The target is a PPOX class F420-dependent oxidoreductase from Actinomycetes.

Target sequence: MSGLPRELRDLIASGPMAHLSTINADGSPQVTVVWIGLDGDDLVSGHMSWLAKLRNIERDPRVVLSFDAPRVPGVFLNEYAALRARAAVQPSDDAWNLLNRLAKVYMSPDAEFPAPKGPGYVVRYSVERIGGVGPWASTSN

Starting binder sequence: MDDPADRQELIEALESQLEALRREGGKATPEQEAFWFRAFYVAGRNEDDEAAYWIFEATRLLLPGNGTEEEREWYVAQIEGVLARVRS

All structures and binding effects described here are computed predictions, not measurements.

What happens when the binder takes the mutation E47->I, in the loop between helices 2 and 3?

It becomes a far poorer predicted binder, so the starting design remains the current lead. Binder E47 lies against target L51 and hydrogen-bonds to the backbone of target A52, whereas the mutant cannot be placed reliably. An isoleucine side chain cannot form hydrogen bonds, which may explain the loss.

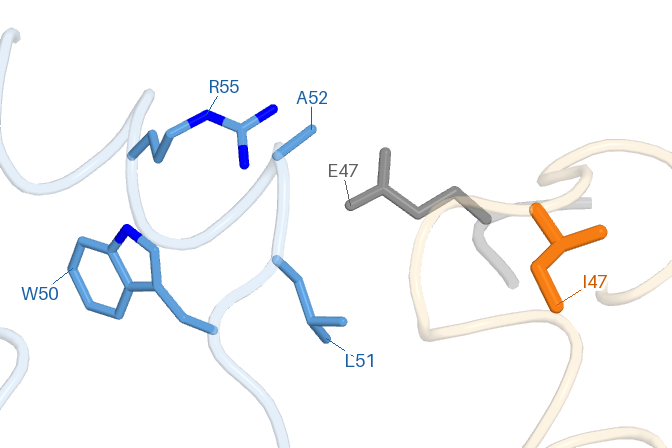
E47->I near target L51 and A52, with the old side chain in gray, the new one in orange and target residues in blue. The close-ups each come from a single predicted structure, whose polar contacts are dashed; only those that persist from model to model count as bonds in the text.

How does the binder fare with F37->K, on helix 2?

It scores far below the current lead. Binder F37 nestles against target W35, Y106 and M107, and with lysine the model finds no convincing complex. Placing a charge among these largely nonpolar side chains is probably costly.

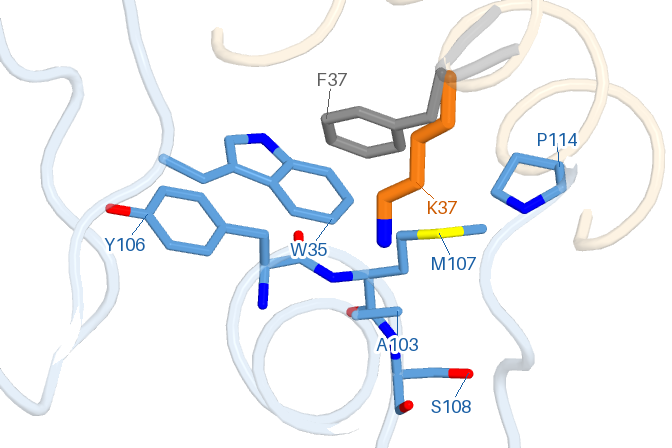
F37->K overlaid on the earlier pose, near target W35, Y106 and M107.

What does an aromatic ring do in the binder's loop, with E47->F?

The mutant is much less likely to bind, by the model, and its position on the target is uncertain. Phenylalanine could in principle cover target L51, but like isoleucine it offers no acceptor for the backbone of target A52.

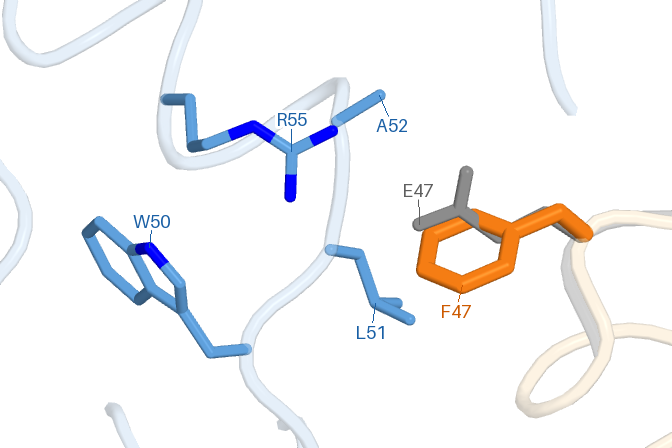
E47->F overlaid on the earlier pose, near target W50, L51 and A52.

What if one round combines F40->Y and R45->K on binder helix 2 with F56->Y on helix 3?

The result is a far poorer predicted binder. In the current lead, F40 rests on target V33 and W35, F56 rests on target M17, W35 and Y106, and R45 only grazes target S49 and L51. The mutant has no dependable placement. Burying new hydroxyl groups may be unfavorable, but the three effects cannot be separated.

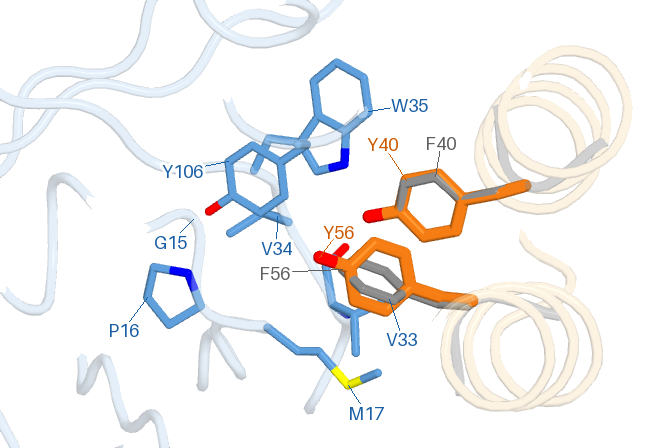
F40->Y and F56->Y overlaid on the earlier pose, near target M17, V33, W35 and Y106.

What comes of G44->I, on binder helix 2?

This is a far better predicted binder, and it becomes the current lead. Like the glycine, I44 only brushes target L51, so its own contacts do not explain the gain. Elsewhere, binder E33 gains a hydrogen bond to target S108 and binder F37 reaches target A103 and F113, while binder F40, Y41 and Y53 lose contact with target V33, M48 and H19, respectively. Replacing a flexible glycine with a bulky residue may steady the helix or shift how it sits.

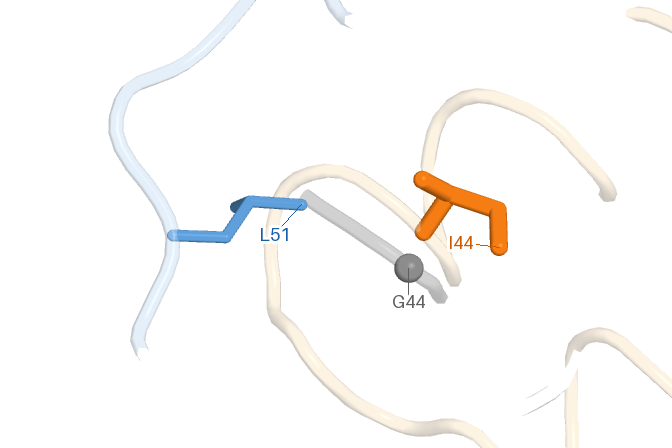
G44->I beside target L51.

With I44 carried forward, what is the effect of F37->S on binder helix 2?

The design scores far below the current lead. Binder F37 is surrounded by target W35, A103, M107, F113 and P114, whereas serine hardly reaches M107 and P114. Binder T59 also loses its contact with target M107. Serine seems too small and polar for this hydrophobic site.

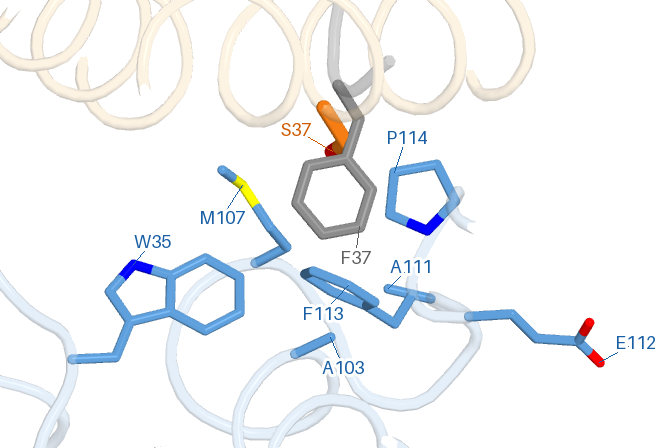
F37->S among target W35, M107, F113 and P114.

How does the loop mutation E47->I play out in a binder that has I44?

It again leaves the design much less likely to bind, by the model. In the current lead, E47 touches target L51 and A52 and keeps its bond to the A52 backbone, while the mutant has no clear binding position. I44 apparently cannot make up for losing the glutamate.

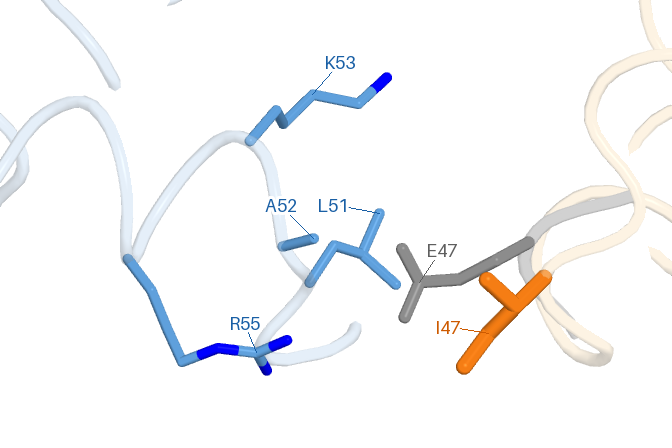
E47->I near target L51, A52 and K53.

What follows from making F37->L on binder helix 2, E47->S in the loop and R60->L on helix 3 together?

The combination is a far poorer predicted binder, and the model cannot dock it with confidence. It alters the binder's contacts around target W35 and M107, its link to target A52, and the faint touch of binder R60 on target G15 and Y106. Earlier rounds make the loss of E47 a plausible cause, but this round judges none of the mutations individually.

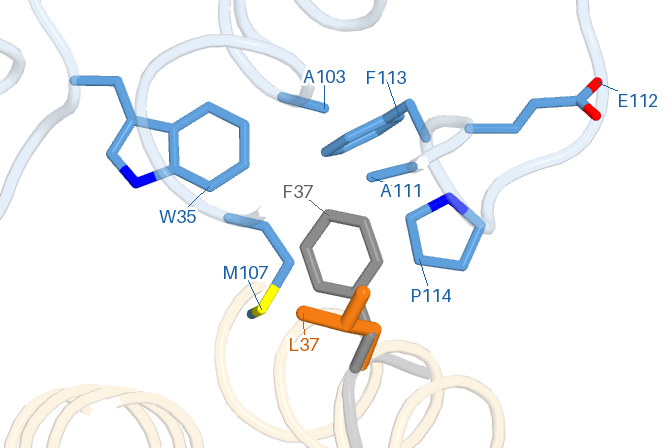
F37->L overlaid on the earlier pose, near target W35, M107 and P114.

And what of R45->W on binder helix 2, E47->D in the loop and F56->Y on helix 3?

This design scores far below the current lead and yields no trustworthy complex. Aspartate keeps the charge but may be too short to reach target A52. Alternatively, tryptophan may crowd target S49 and L51, or tyrosine may sit poorly where binder F56 meets target M17, W35, Y106 and M107.

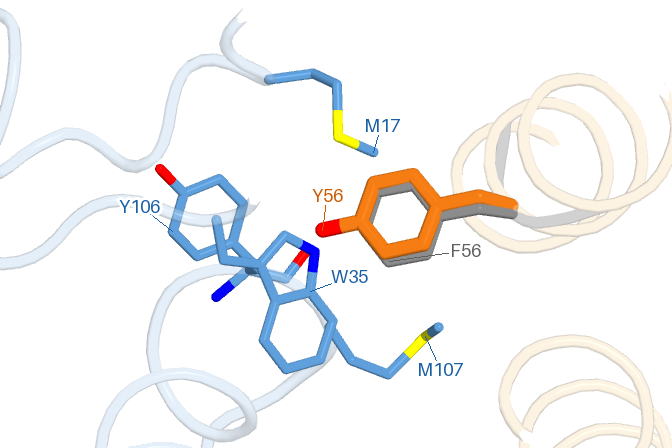
F56->Y overlaid on the earlier pose, near target M17, W35, Y106 and M107.

What does adding a hydroxyl group through F37->Y do on binder helix 2?

It gives a poorer predicted binder, though the drop is smaller than with serine. Y37 keeps target M107 but gives up W35, A103, F113 and P114. Binder Y41 regains target M48, but binder E33 loses its bond to target S108, and binder F56 and T59 part from target M107. The hydroxyl probably keeps the ring from settling into the nonpolar site.

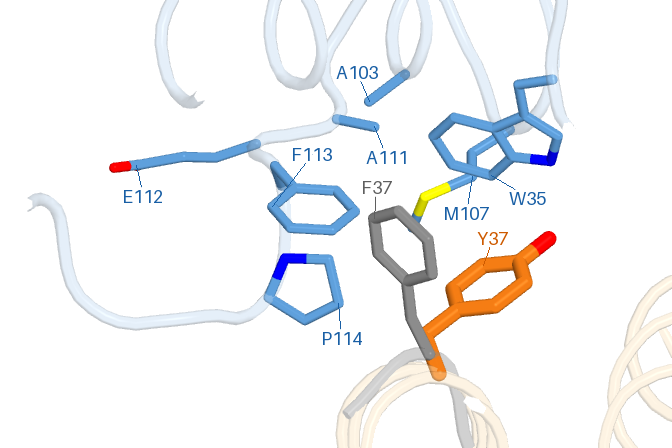
F37->Y among target W35, A103, M107 and F113.

How does the binder respond to I44->A, on helix 2?

By the model, it is much less likely to bind. Both side chains only skim target L51, and the one contact lost is between binder T59 and target M107, so contacts explain little. Since alanine favors helices, the benefit of isoleucine may come from its bulk more than from simply replacing glycine.

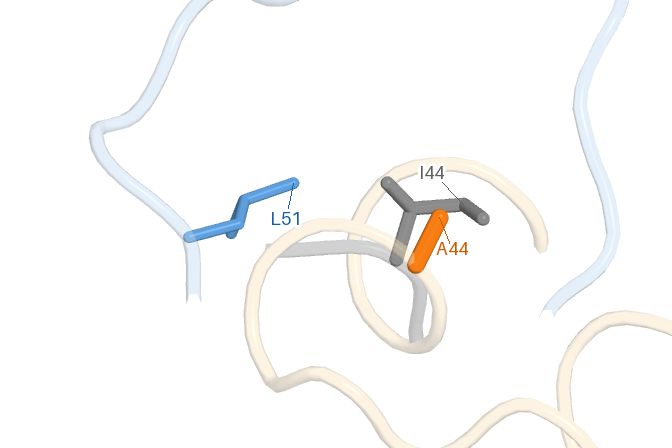
I44->A beside target L51.

What happens when E47->K reverses a charge in the binder's loop?

The mutant scores far below the current lead, with no well-defined place on the target. Lysine's side chain cannot accept a hydrogen bond from the backbone of target A52, and nearby target K53 and R55 may repel it.

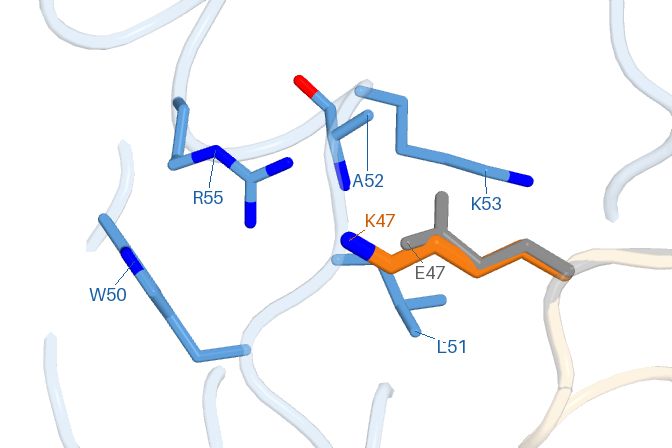
E47->K overlaid on the earlier pose, near target A52, K53 and R55.

Where does Y41->R, on binder helix 2, leave the design?

It is a far poorer predicted binder. Binder Y41 leans on target F113 and A115, and with arginine the model no longer settles on a complex. A flexible, charged side chain is probably a poor substitute for a ring on this nonpolar patch.

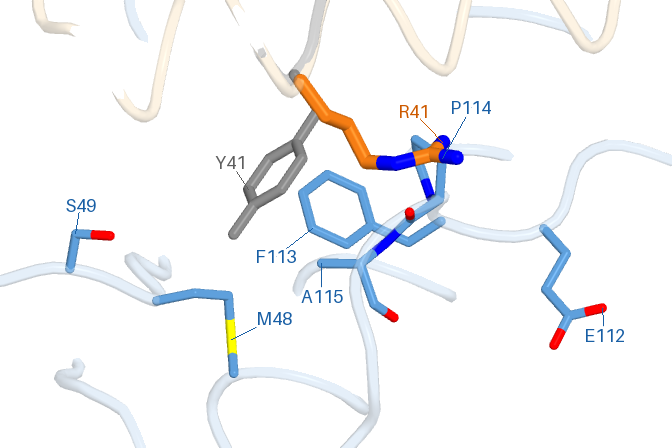
Y41->R overlaid on the earlier pose, near target F113, P114 and A115.

What is the joint effect of L18->I, I44->G and F56->L, on binder helices 1, 2 and 3?

The design is much less likely to bind, by the model, and its orientation is unresolved. Binder L18 has no lasting contact with the target, while F56 covers target M17, W35, Y106 and M107. Undoing the helpful G44->I is a likely contributor, so this round says little about leucine at position 56.

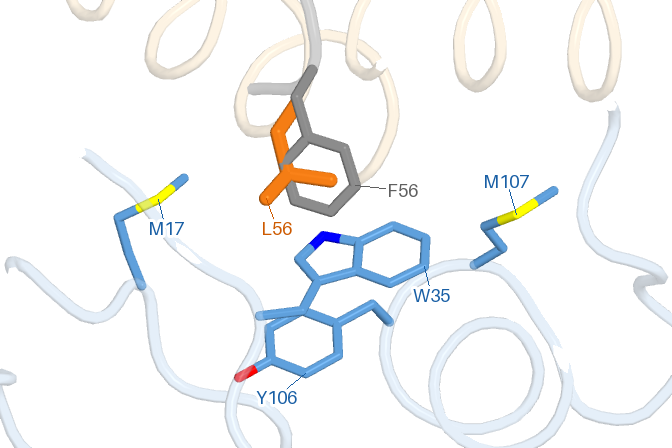
F56->L near target M17, W35, Y106 and M107.

How do R23->Q and G67->A, both in binder loops, fare alongside F56->N on helix 3?

Together they make a better predicted binder, which becomes the current lead. Binder N56 keeps contact with target M17 and M107, loses target Y106 and forms a hydrogen bond to target W35, presumably at its ring NH. Binder F37, D49 and Y53 gain contacts with target E112, V33 and M17, respectively. Binder positions 23 and 67 make no consistent target contact before or after, so the new bond is an appealing explanation, but no variant isolates it.

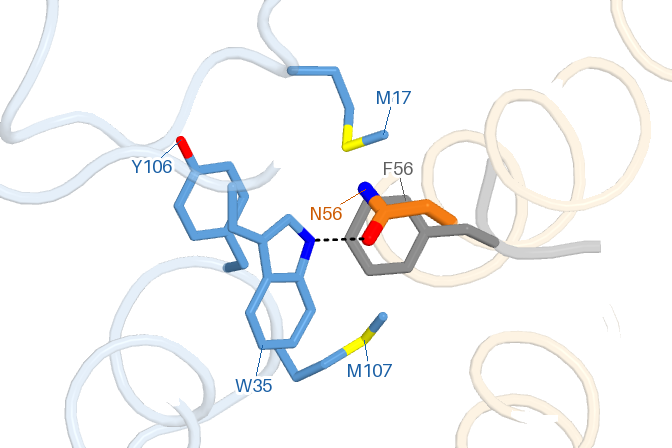
F56->N near target M17, W35, Y106 and M107.

With Q23, I44, N56 and A67 in place, what does F37->L do on binder helix 2?

The design scores above the current lead and replaces it. L37 keeps target W35, M107 and P114 while giving up A103, A111, E112 and F113. Binder F40 now meets target M17, and binder R60 meets target M107. Leucine may preserve the hydrophobic fit while letting its neighbors settle closer. Its earlier poor showing came with E47->S and R60->L and in a different background, so a combination's result need not apply to each member.

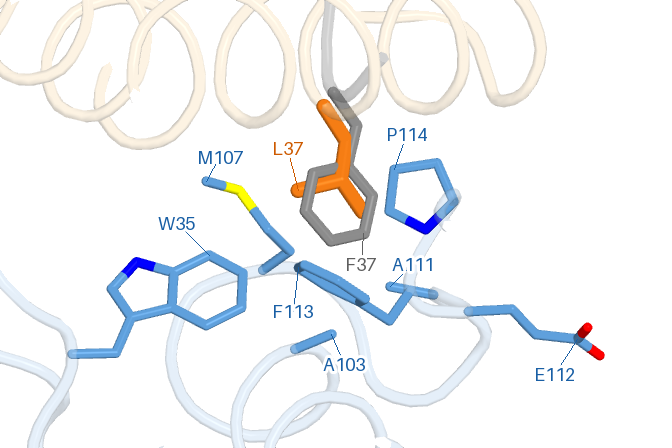
F37->L among target W35, M107, F113 and P114.

The best design overall carries R23->Q, F37->L, G44->I, F56->N and G67->A. It is a far better predicted binder than the start, and its interface is modelled with confidence.

Final binder sequence: MDDPADRQELIEALESQLEALRQEGGKATPEQEAFWLRAFYVAIRNEDDEAAYWINEATRLLLPGNATEEEREWYVAQIEGVLARVRS

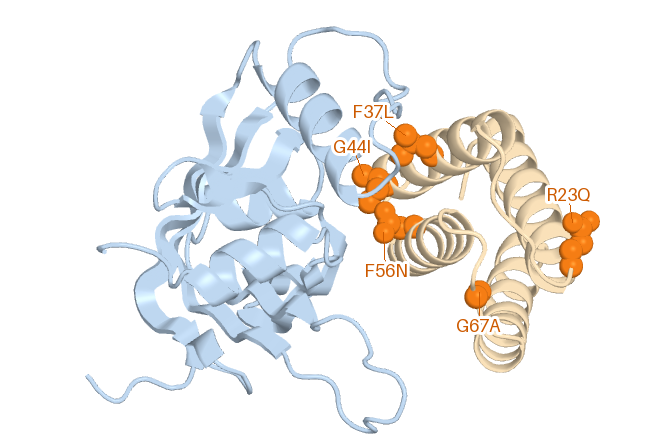
The whole final complex, with the target in pale blue, the binder in pale orange and side chains that differ from the start as orange spheres.

The predictions favor a binder that covers this target's hydrophobic surface around M17, W35, M107 and F113 to A115, with polar anchors alongside. On binder helix 2, they favor a sizeable nonpolar residue at position 37, where leucine outdoes phenylalanine in the final background, along with tyrosine at 41 against target F113 to A115. They also favor isoleucine at 44, although it scarcely meets the target. Binder F40, never changed alone, adds a ring against target M17 and W35.

Among the polar anchors, the best supported is binder E47, which bonds to the backbone of target A52. Binder N56 bonds to target W35, though it is favored only as part of a combination. Other modelled contacts are untested individually: binder E33 bonds to target S108, D49 to the backbone of target V33, and R60 to the backbones of target S14, G15 and Y106. Binder D49 also forms a salt bridge with target K53, binder Y53 covers target M17, H19 and V33, and binder T59 and L63 rest on target M107.

The predictions disfavor lysine, serine or tyrosine at binder position 37, arginine at 41, glycine or alanine at 44, and hydrophobic or positively charged replacements for the glutamate at 47.